A helical minibinder against an SCP2 domain-containing protein

The starting design is a 73-residue minibinder that lays two helices and their connecting loop against an SCP2 domain-containing protein from Pseudonocardiaceae. All structures and effects described here are unverified predictions, computed rather than measured.

Target, possibly one domain of the full protein: MAGFATVDEVNTYIGGIFERALQDENIGPKLAATGMVLRMNFTDPDSAVTVDLVAKKVLTGAEALVDADAELSMSSDTANRYWQGKVSLPLALAKGKLKIGGSAAQLLKLAPITKDLYPVYVDMLTADNRTDLIVS

Starting binder: PSKIKYIIIAAIIIAIVAEGIYTLIRQYYNGGDEDEEDDEPETPDELRIYASRLIKFGLKLLREVLEEARRQQ

Structure prediction before any mutation:
């Protein structure tokens, strides 16, 4: 079974990793300094998560459907793999697994910061006994 | 004095595109590693299409950097 089964799982883990990052004393200020609103649209299941990195808010459900500086579209399986360090964003775009709207340059500012969160994300899955979502 | 920042960013974009193209070529000839995805390029046309998208992405990034440099003037 690839990706998340429910919107609640997407919100828990994809929304959750951004909430954890914003609370982190070292990573949170780095994320806020990017100064962007990022909207992420997912499939399988259909859902959306938007992160306002200046306001330090993670928006889900209908609240996520707002204008953003950058917009990403991908399957929930691709999102789960990304946060485990298994996805190259440029290659995912080349292969059609990722679509980018808005500012691609702002996304590049974010990418080095998010790689420090890969172990945190895997720990979140492990703590919930969700080893079924861990990619080898 | 401040233009060196944009030169460095452009070099990074070029390096990302080059690394991506190298990876696509490696996947085409070696079939990737044991955890490979199903969408690896299998034909010369697929390799060309994926590389083309990556180059277009790199050009989009370079254009954004140039526009940002002009706004700072």
């Amino acid at each position: 079974m690839a990706g998340f089964a429910t919107v609640d799982e997407v919100n828990t883990y994809i929304g959750g990793i951004f909430e954890r990052a914003l609370q982190d004393e070292n990573i949170g200020p780095k994320l806020a300094a990017t100064g962007m609103v990022l909207r992420m649209n997912f499939t399988d299941p259909d859902s959306a998560v938007t992160v306002d990195l200046v306001a330090k808010k993670v928006l889900t459900g209908a609240e996520a459907l707002v204008d953003a500086d950058a917009e990403l579209s991908m399957s929930s399986d691709t999102a789960n793999r990304y946060w485990q360090g298994k996805v190259s964003l440029p290659l995912a775009l080349a292969k059609g697994k990722l679509k980018i709207g808005g500012s691609a340059a702002q996304l590049l500012k974010l990418a080095p910061i998010t790689k420090d969160l890969y172990p945190v994300y895997v720990d979140m899955l492990t703590a919930d006994n969700r080893t079924d979502l861990i990619v080898s | 004095p401040s233009k060196i920042k944009y030169i460095i960013i452009a070099a990074i974009i070029i390096a990302i595109v080059a690394e991506g193209i190298y990876t696509l070529i490696r996947q085409y000839y070696n079939g990737g590693d044991e955890d490979e995805e199903d969408d690896e390029p299998e034909t010369p046309d697929e390799l060309r299409i994926y590389a083309s998208r990556l180059i277009k992405f790199g050009l989009k990034l370079l254009r954004e950097v140039l526009e940002e440099a002009r706004r700072q003037q």

The binder's first helix rests on target P90 and L91, and its acidic loop passes target K95 and K97. Its second helix runs from the nonpolar patch around target A94 to target A104, A105 and L108. Below, residues belong to the binder unless marked as the target's, and each mutant is made from, and compared with, the best design so far.

The first mutant combines I16→M and Q27→W in the first helix, where I16 touches target P90 and Q27 hydrogen-bonds to target K95. In the model, it seems to bind far less strongly than the starting design. No reliable pose emerges, but tryptophan lacks the amide oxygen that can accept a bond from lysine, which may contribute.

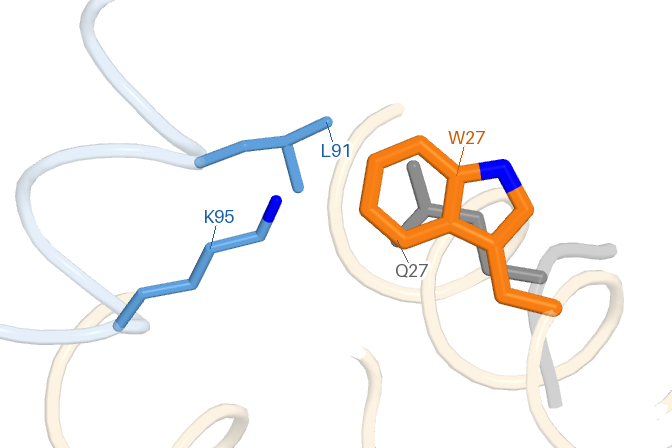
Q27→W near target L91 and K95, with the old side chain gray, the new one orange and target residues blue. In every panel, a dashed line is a polar contact in that particular model; only those that persist from model to model count as bonds in the text.

R53→S and L54→V shorten neighbors in the second helix. R53 lies against target A94 and hydrogen-bonds to its backbone, while L54 covers target P90. I'd call the pair a heavy loss for predicted binding. The binder's placement becomes uncertain, perhaps because the shorter side chains cannot reach these partners.

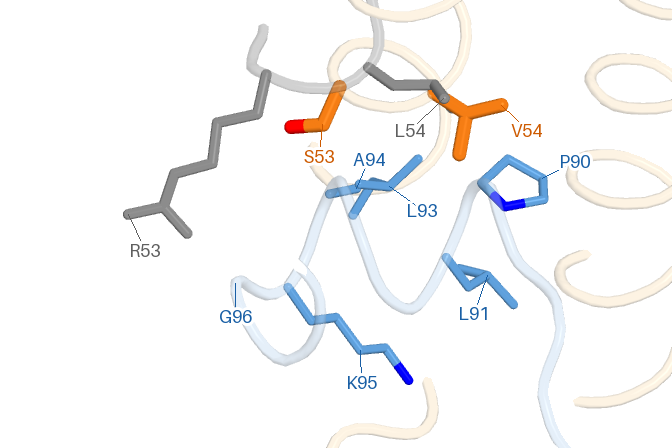
R53→S and L54→V beside target P90, L93 and A94.

L54→M and F57→L alter the leucine on target P90 and the ring on target L93 and I100. The computed result is much weaker binding, with no dependable pose. Both replacements are hydrophobic, which suggests that this patch also requires a particular shape.

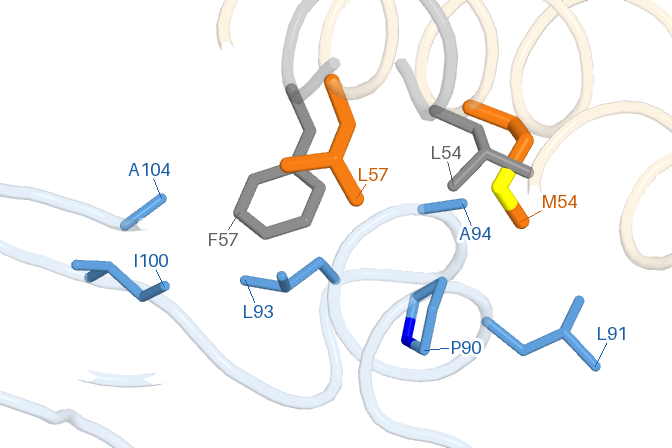
L54→M and F57→L near target P90, L93 and I100.

L54→Y changes the same contact with target P90, while K60→I replaces a second-helix lysine that bonds to the backbone of target G102 and touches target A104. The pair is expected to weaken binding greatly. The new contacts are unknown; tyrosine may fit poorly, and isoleucine's side chain cannot donate a hydrogen bond.

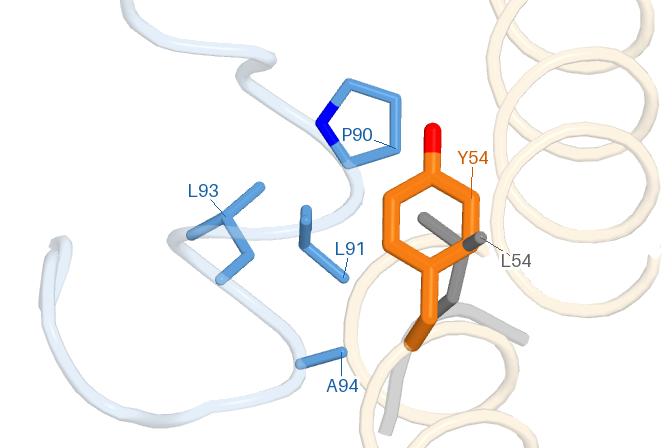
L54→Y beside target P90, L91, L93 and A94.

E40→N changes a loop residue that grazes target K95, and R53→I replaces the arginine bonded to target A94. This mutant seems, by prediction, to bind less strongly. N40 gains a hydrogen bond to target K95, and I53 still touches target A94, but the backbone bond disappears and L61 leaves target L108. These losses probably outweigh the gain.

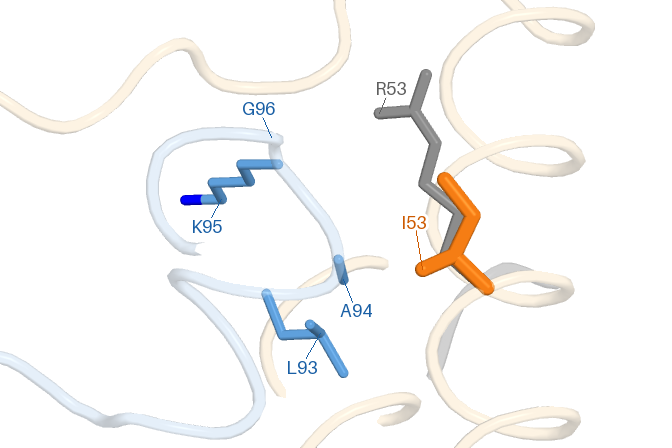
R53→I beside target L93 through G96.

Y50→R replaces a second-helix ring lying on target A94 and K95, and K60→R replaces the lysine bonded to target G102. I'd count this a loss for modelled binding. R50 keeps the tyrosine's partners and R60 bonds to the backbone of target I100 and G102, but position 60 no longer rests on target A104, nor L61 on target A105. A positive charge beside target K95 may be unfavorable.

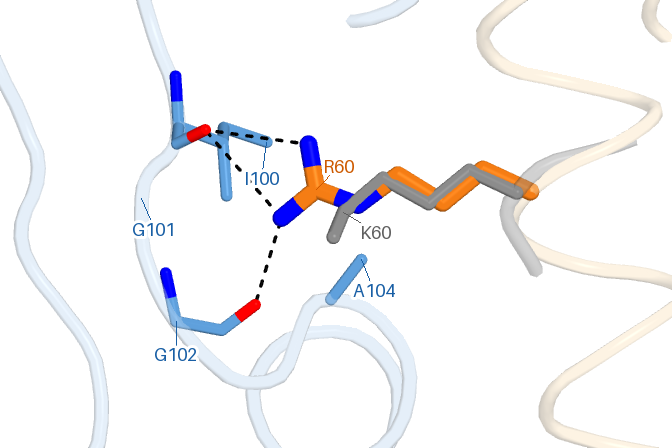
K60→R near target I100, G102 and A104.

Y50→F removes the hydroxyl from the ring on target A94 and K95, and L61→K replaces a second-helix leucine nestled against target A104, A105 and L108. Computed binding is far weaker, and no clear pose is found. Burying a charge among nonpolar residues is a plausible cause, though neither substitution is tested alone.

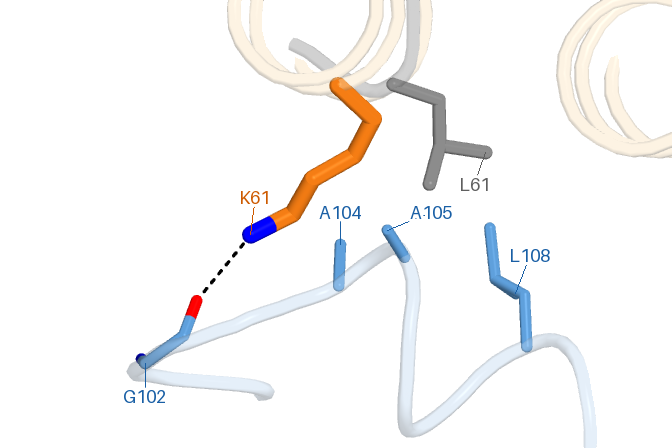
L61→K near target A104, A105 and L108.

E37→D shortens a loop residue with no steady partner, and K60→R again replaces the lysine at target G102 and A104. The pair is expected to improve binding, and both substitutions are carried forward. D37 makes no lasting contact here, while R60 bonds to the backbone of target I100 and G102 and lies against target I100 and A104. Arginine's broad guanidinium group can span neighboring carbonyls, a likely advantage, although D37 may share the credit.

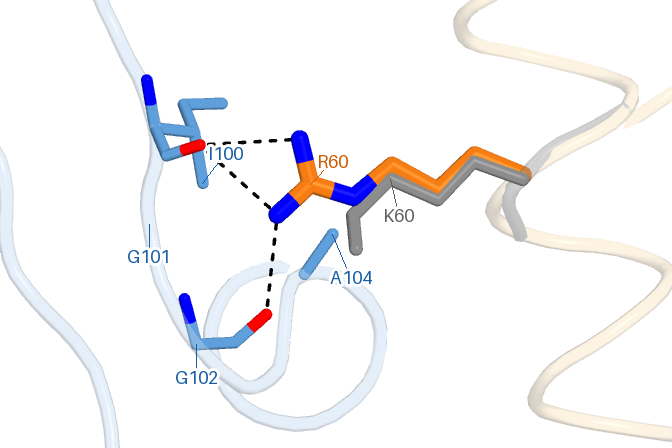
K60→R alongside target I100, G101, G102 and A104.

A11→I enlarges a first-helix residue with no regular target contact, and E36→D shortens a loop residue that brushes target S136. Predicted binding seems about the same as for the best design so far, and neither is kept. Neither new side chain holds on to the target, which probably explains the indifference.

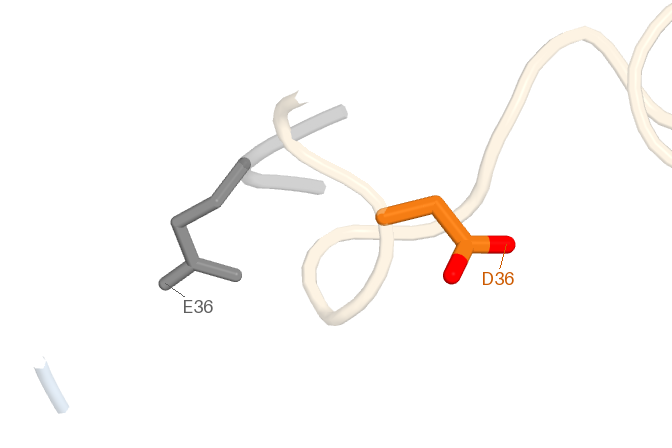
E36→D, with the old binder laid onto the new pose and no target residue close enough to draw.

E36→D, at the light contact with target S136, next accompanies Y50→M, at target A94 and K95. I'd call this mutant neutral for predicted binding, and it is set aside. D36 has no steady partner and M50 takes over the tyrosine's contacts, while F57 slips from target P90 and L61 from target A105. An uncharged chain can apparently stand in for the ring.

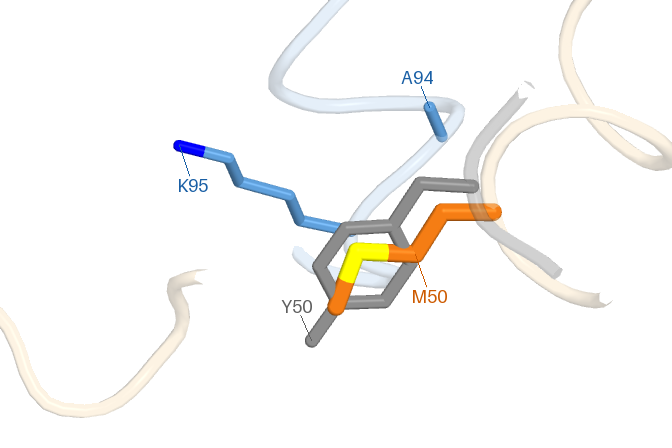
Y50→M beside target A94 and K95.

L24→W enlarges a first-helix residue resting on target L91, and R53→I replaces the arginine at target A94. The calculation gives much weaker binding and no trustworthy pose. Since an earlier mutant with I53 stays docked, the bulky tryptophan may add harm, though the backgrounds differ.

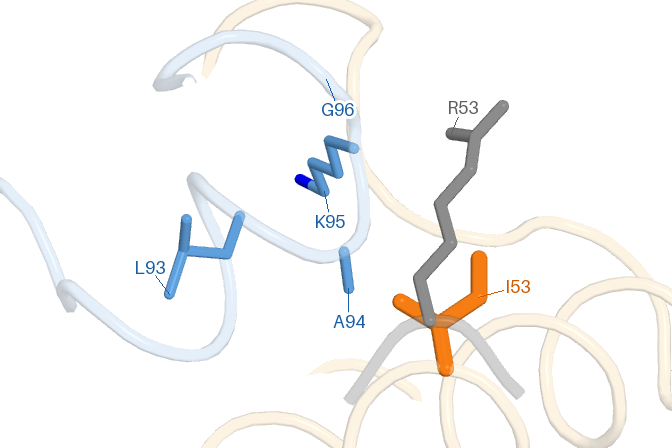
R53→I near target L93, A94 and K95.

L24→I and R53→S revisit those contacts with target L91 and A94. Together they are expected to weaken binding sharply. The complex is poorly defined; serine is probably too short for the backbone bond, and branching near the main chain may spoil the fit at position 24.

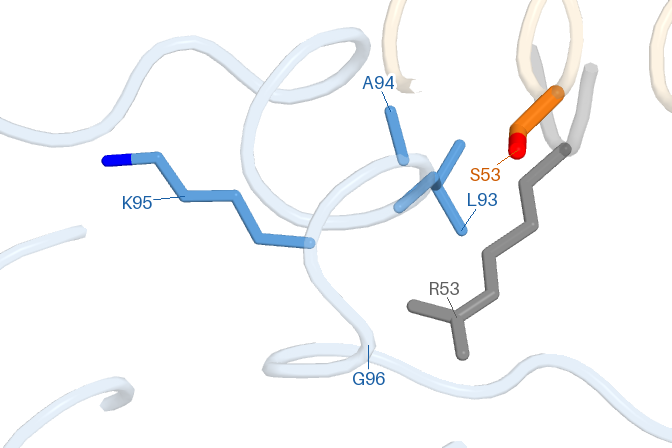
R53→S near target L93, A94 and K95.

Q27→D and R53→F replace the side chains that hydrogen-bond to target K95 and A94, respectively. This mutant seems to bind far less strongly in the model, which cannot place it reliably. Aspartate may fall short of the lysine despite its complementary charge, and a phenyl ring offers no donor to a carbonyl.

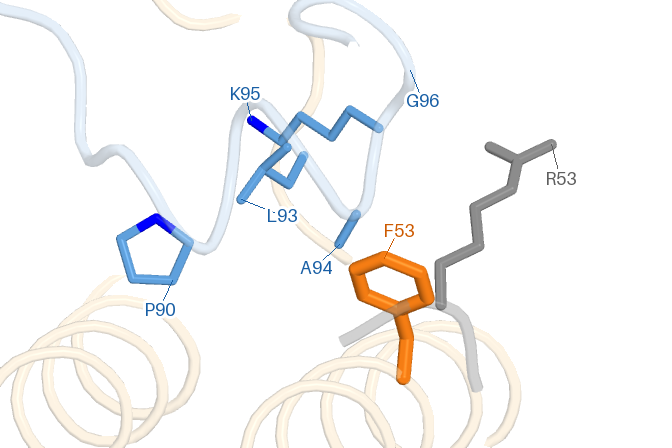
R53→F near target P90, A94 and K95.

L24→P replaces the leucine on target L91, and E36→G removes the side chain skimming target S136. I'd call this a large loss for computed binding. No convincing pose remains, plausibly because proline both distorts the first helix and gives up leucine's reach.

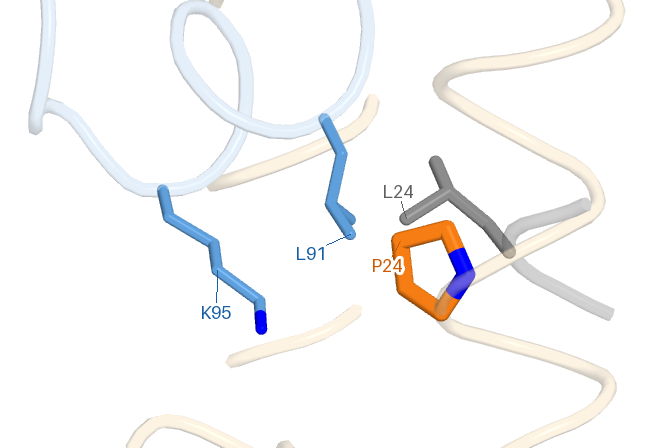
L24→P beside target L91 and K95.

F57→Y adds a hydroxyl to the ring on target P90, L93 and I100. E64→L replaces a second-helix glutamate that lies along target S103 to A105 and bonds to the backbone of target A104 and A105. Binding is computed to be far weaker, with the pose in doubt. The hydroxyl may be buried without a partner, and leucine cannot accept bonds from the amides exposed at the start of a target helix.

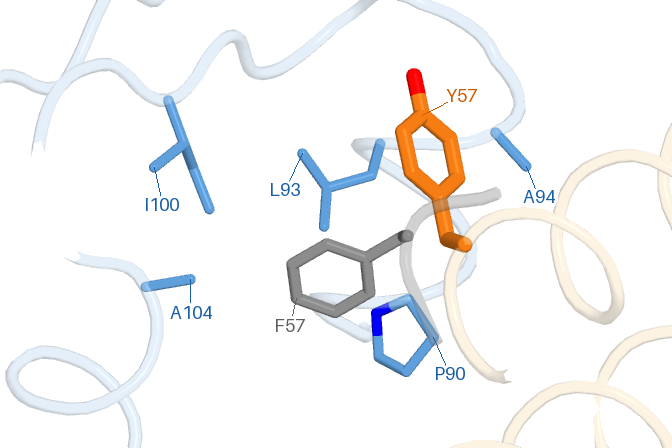
F57→Y near target P90, L93 and I100.

G20→S changes a first-helix glycine that just reaches target L91, and E40→P changes a loop residue now lacking a steady partner. The pair is expected to improve binding, and both are kept. S20 lightly touches target P90 and L91, and P40 grazes target K95. Elsewhere, D39 gains a backbone hydrogen bond with target K95, L54 reaches target A94 and E64 bonds to target S103, while I16 leaves target P90. The new residues' own contacts explain little; a steadier helix or stiffer loop may seat the binder better.

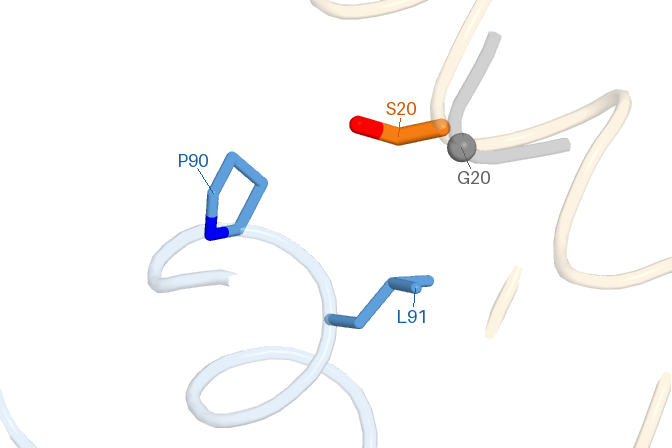
G20→S beside target P90 and L91.

The best design overall carries G20→S, E37→D, E40→P and K60→R, and is predicted to bind far better than the start. In its confidently modelled interface, D37 forms a salt bridge with target R81, as D39 does with target K97.

Final binder: PSKIKYIIIAAIIIAIVAESIYTLIRQYYNGGDEDEDDDPPETPDELRIYASRLIKFGLRLLREVLEEARRQQ

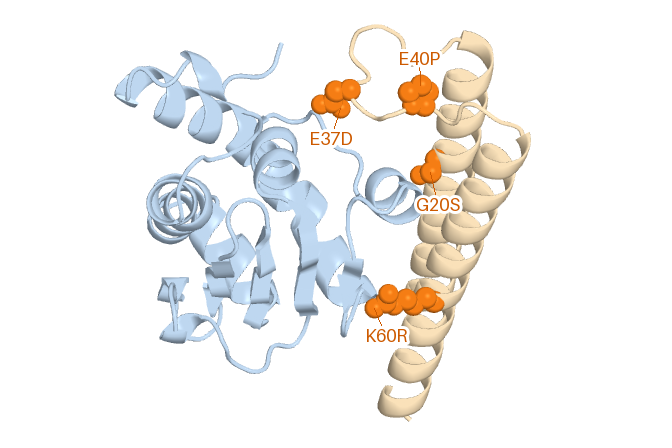
The final complex, with the target pale blue, the binder pale orange and the substituted side chains as orange spheres.

For this target, the predictions favor well-fitted nonpolar side chains: L24, beside T23, on target L91; L54 and F57 across target P90, L93, A94 and I100; and L61 on target A104, A105 and L108. They also favor long polar side chains that reach exposed backbone, with R53 donating to target A94, R60 donating to target I100 and G102, and E64 accepting from target A104 and A105. Near target K95 they favor Q27 and an uncharged tyrosine or methionine at position 50, with loop aspartates facing the target's basic residues.

Because substitutions come in pairs, individual roles remain inferences. Still, every mutant lacking R53 or L54 fares worse, and the predictions also argue against positive charge at positions 50 and 61, reshaping L24 or F57, and trading the hydrogen-bonding side chains for hydrophobic ones.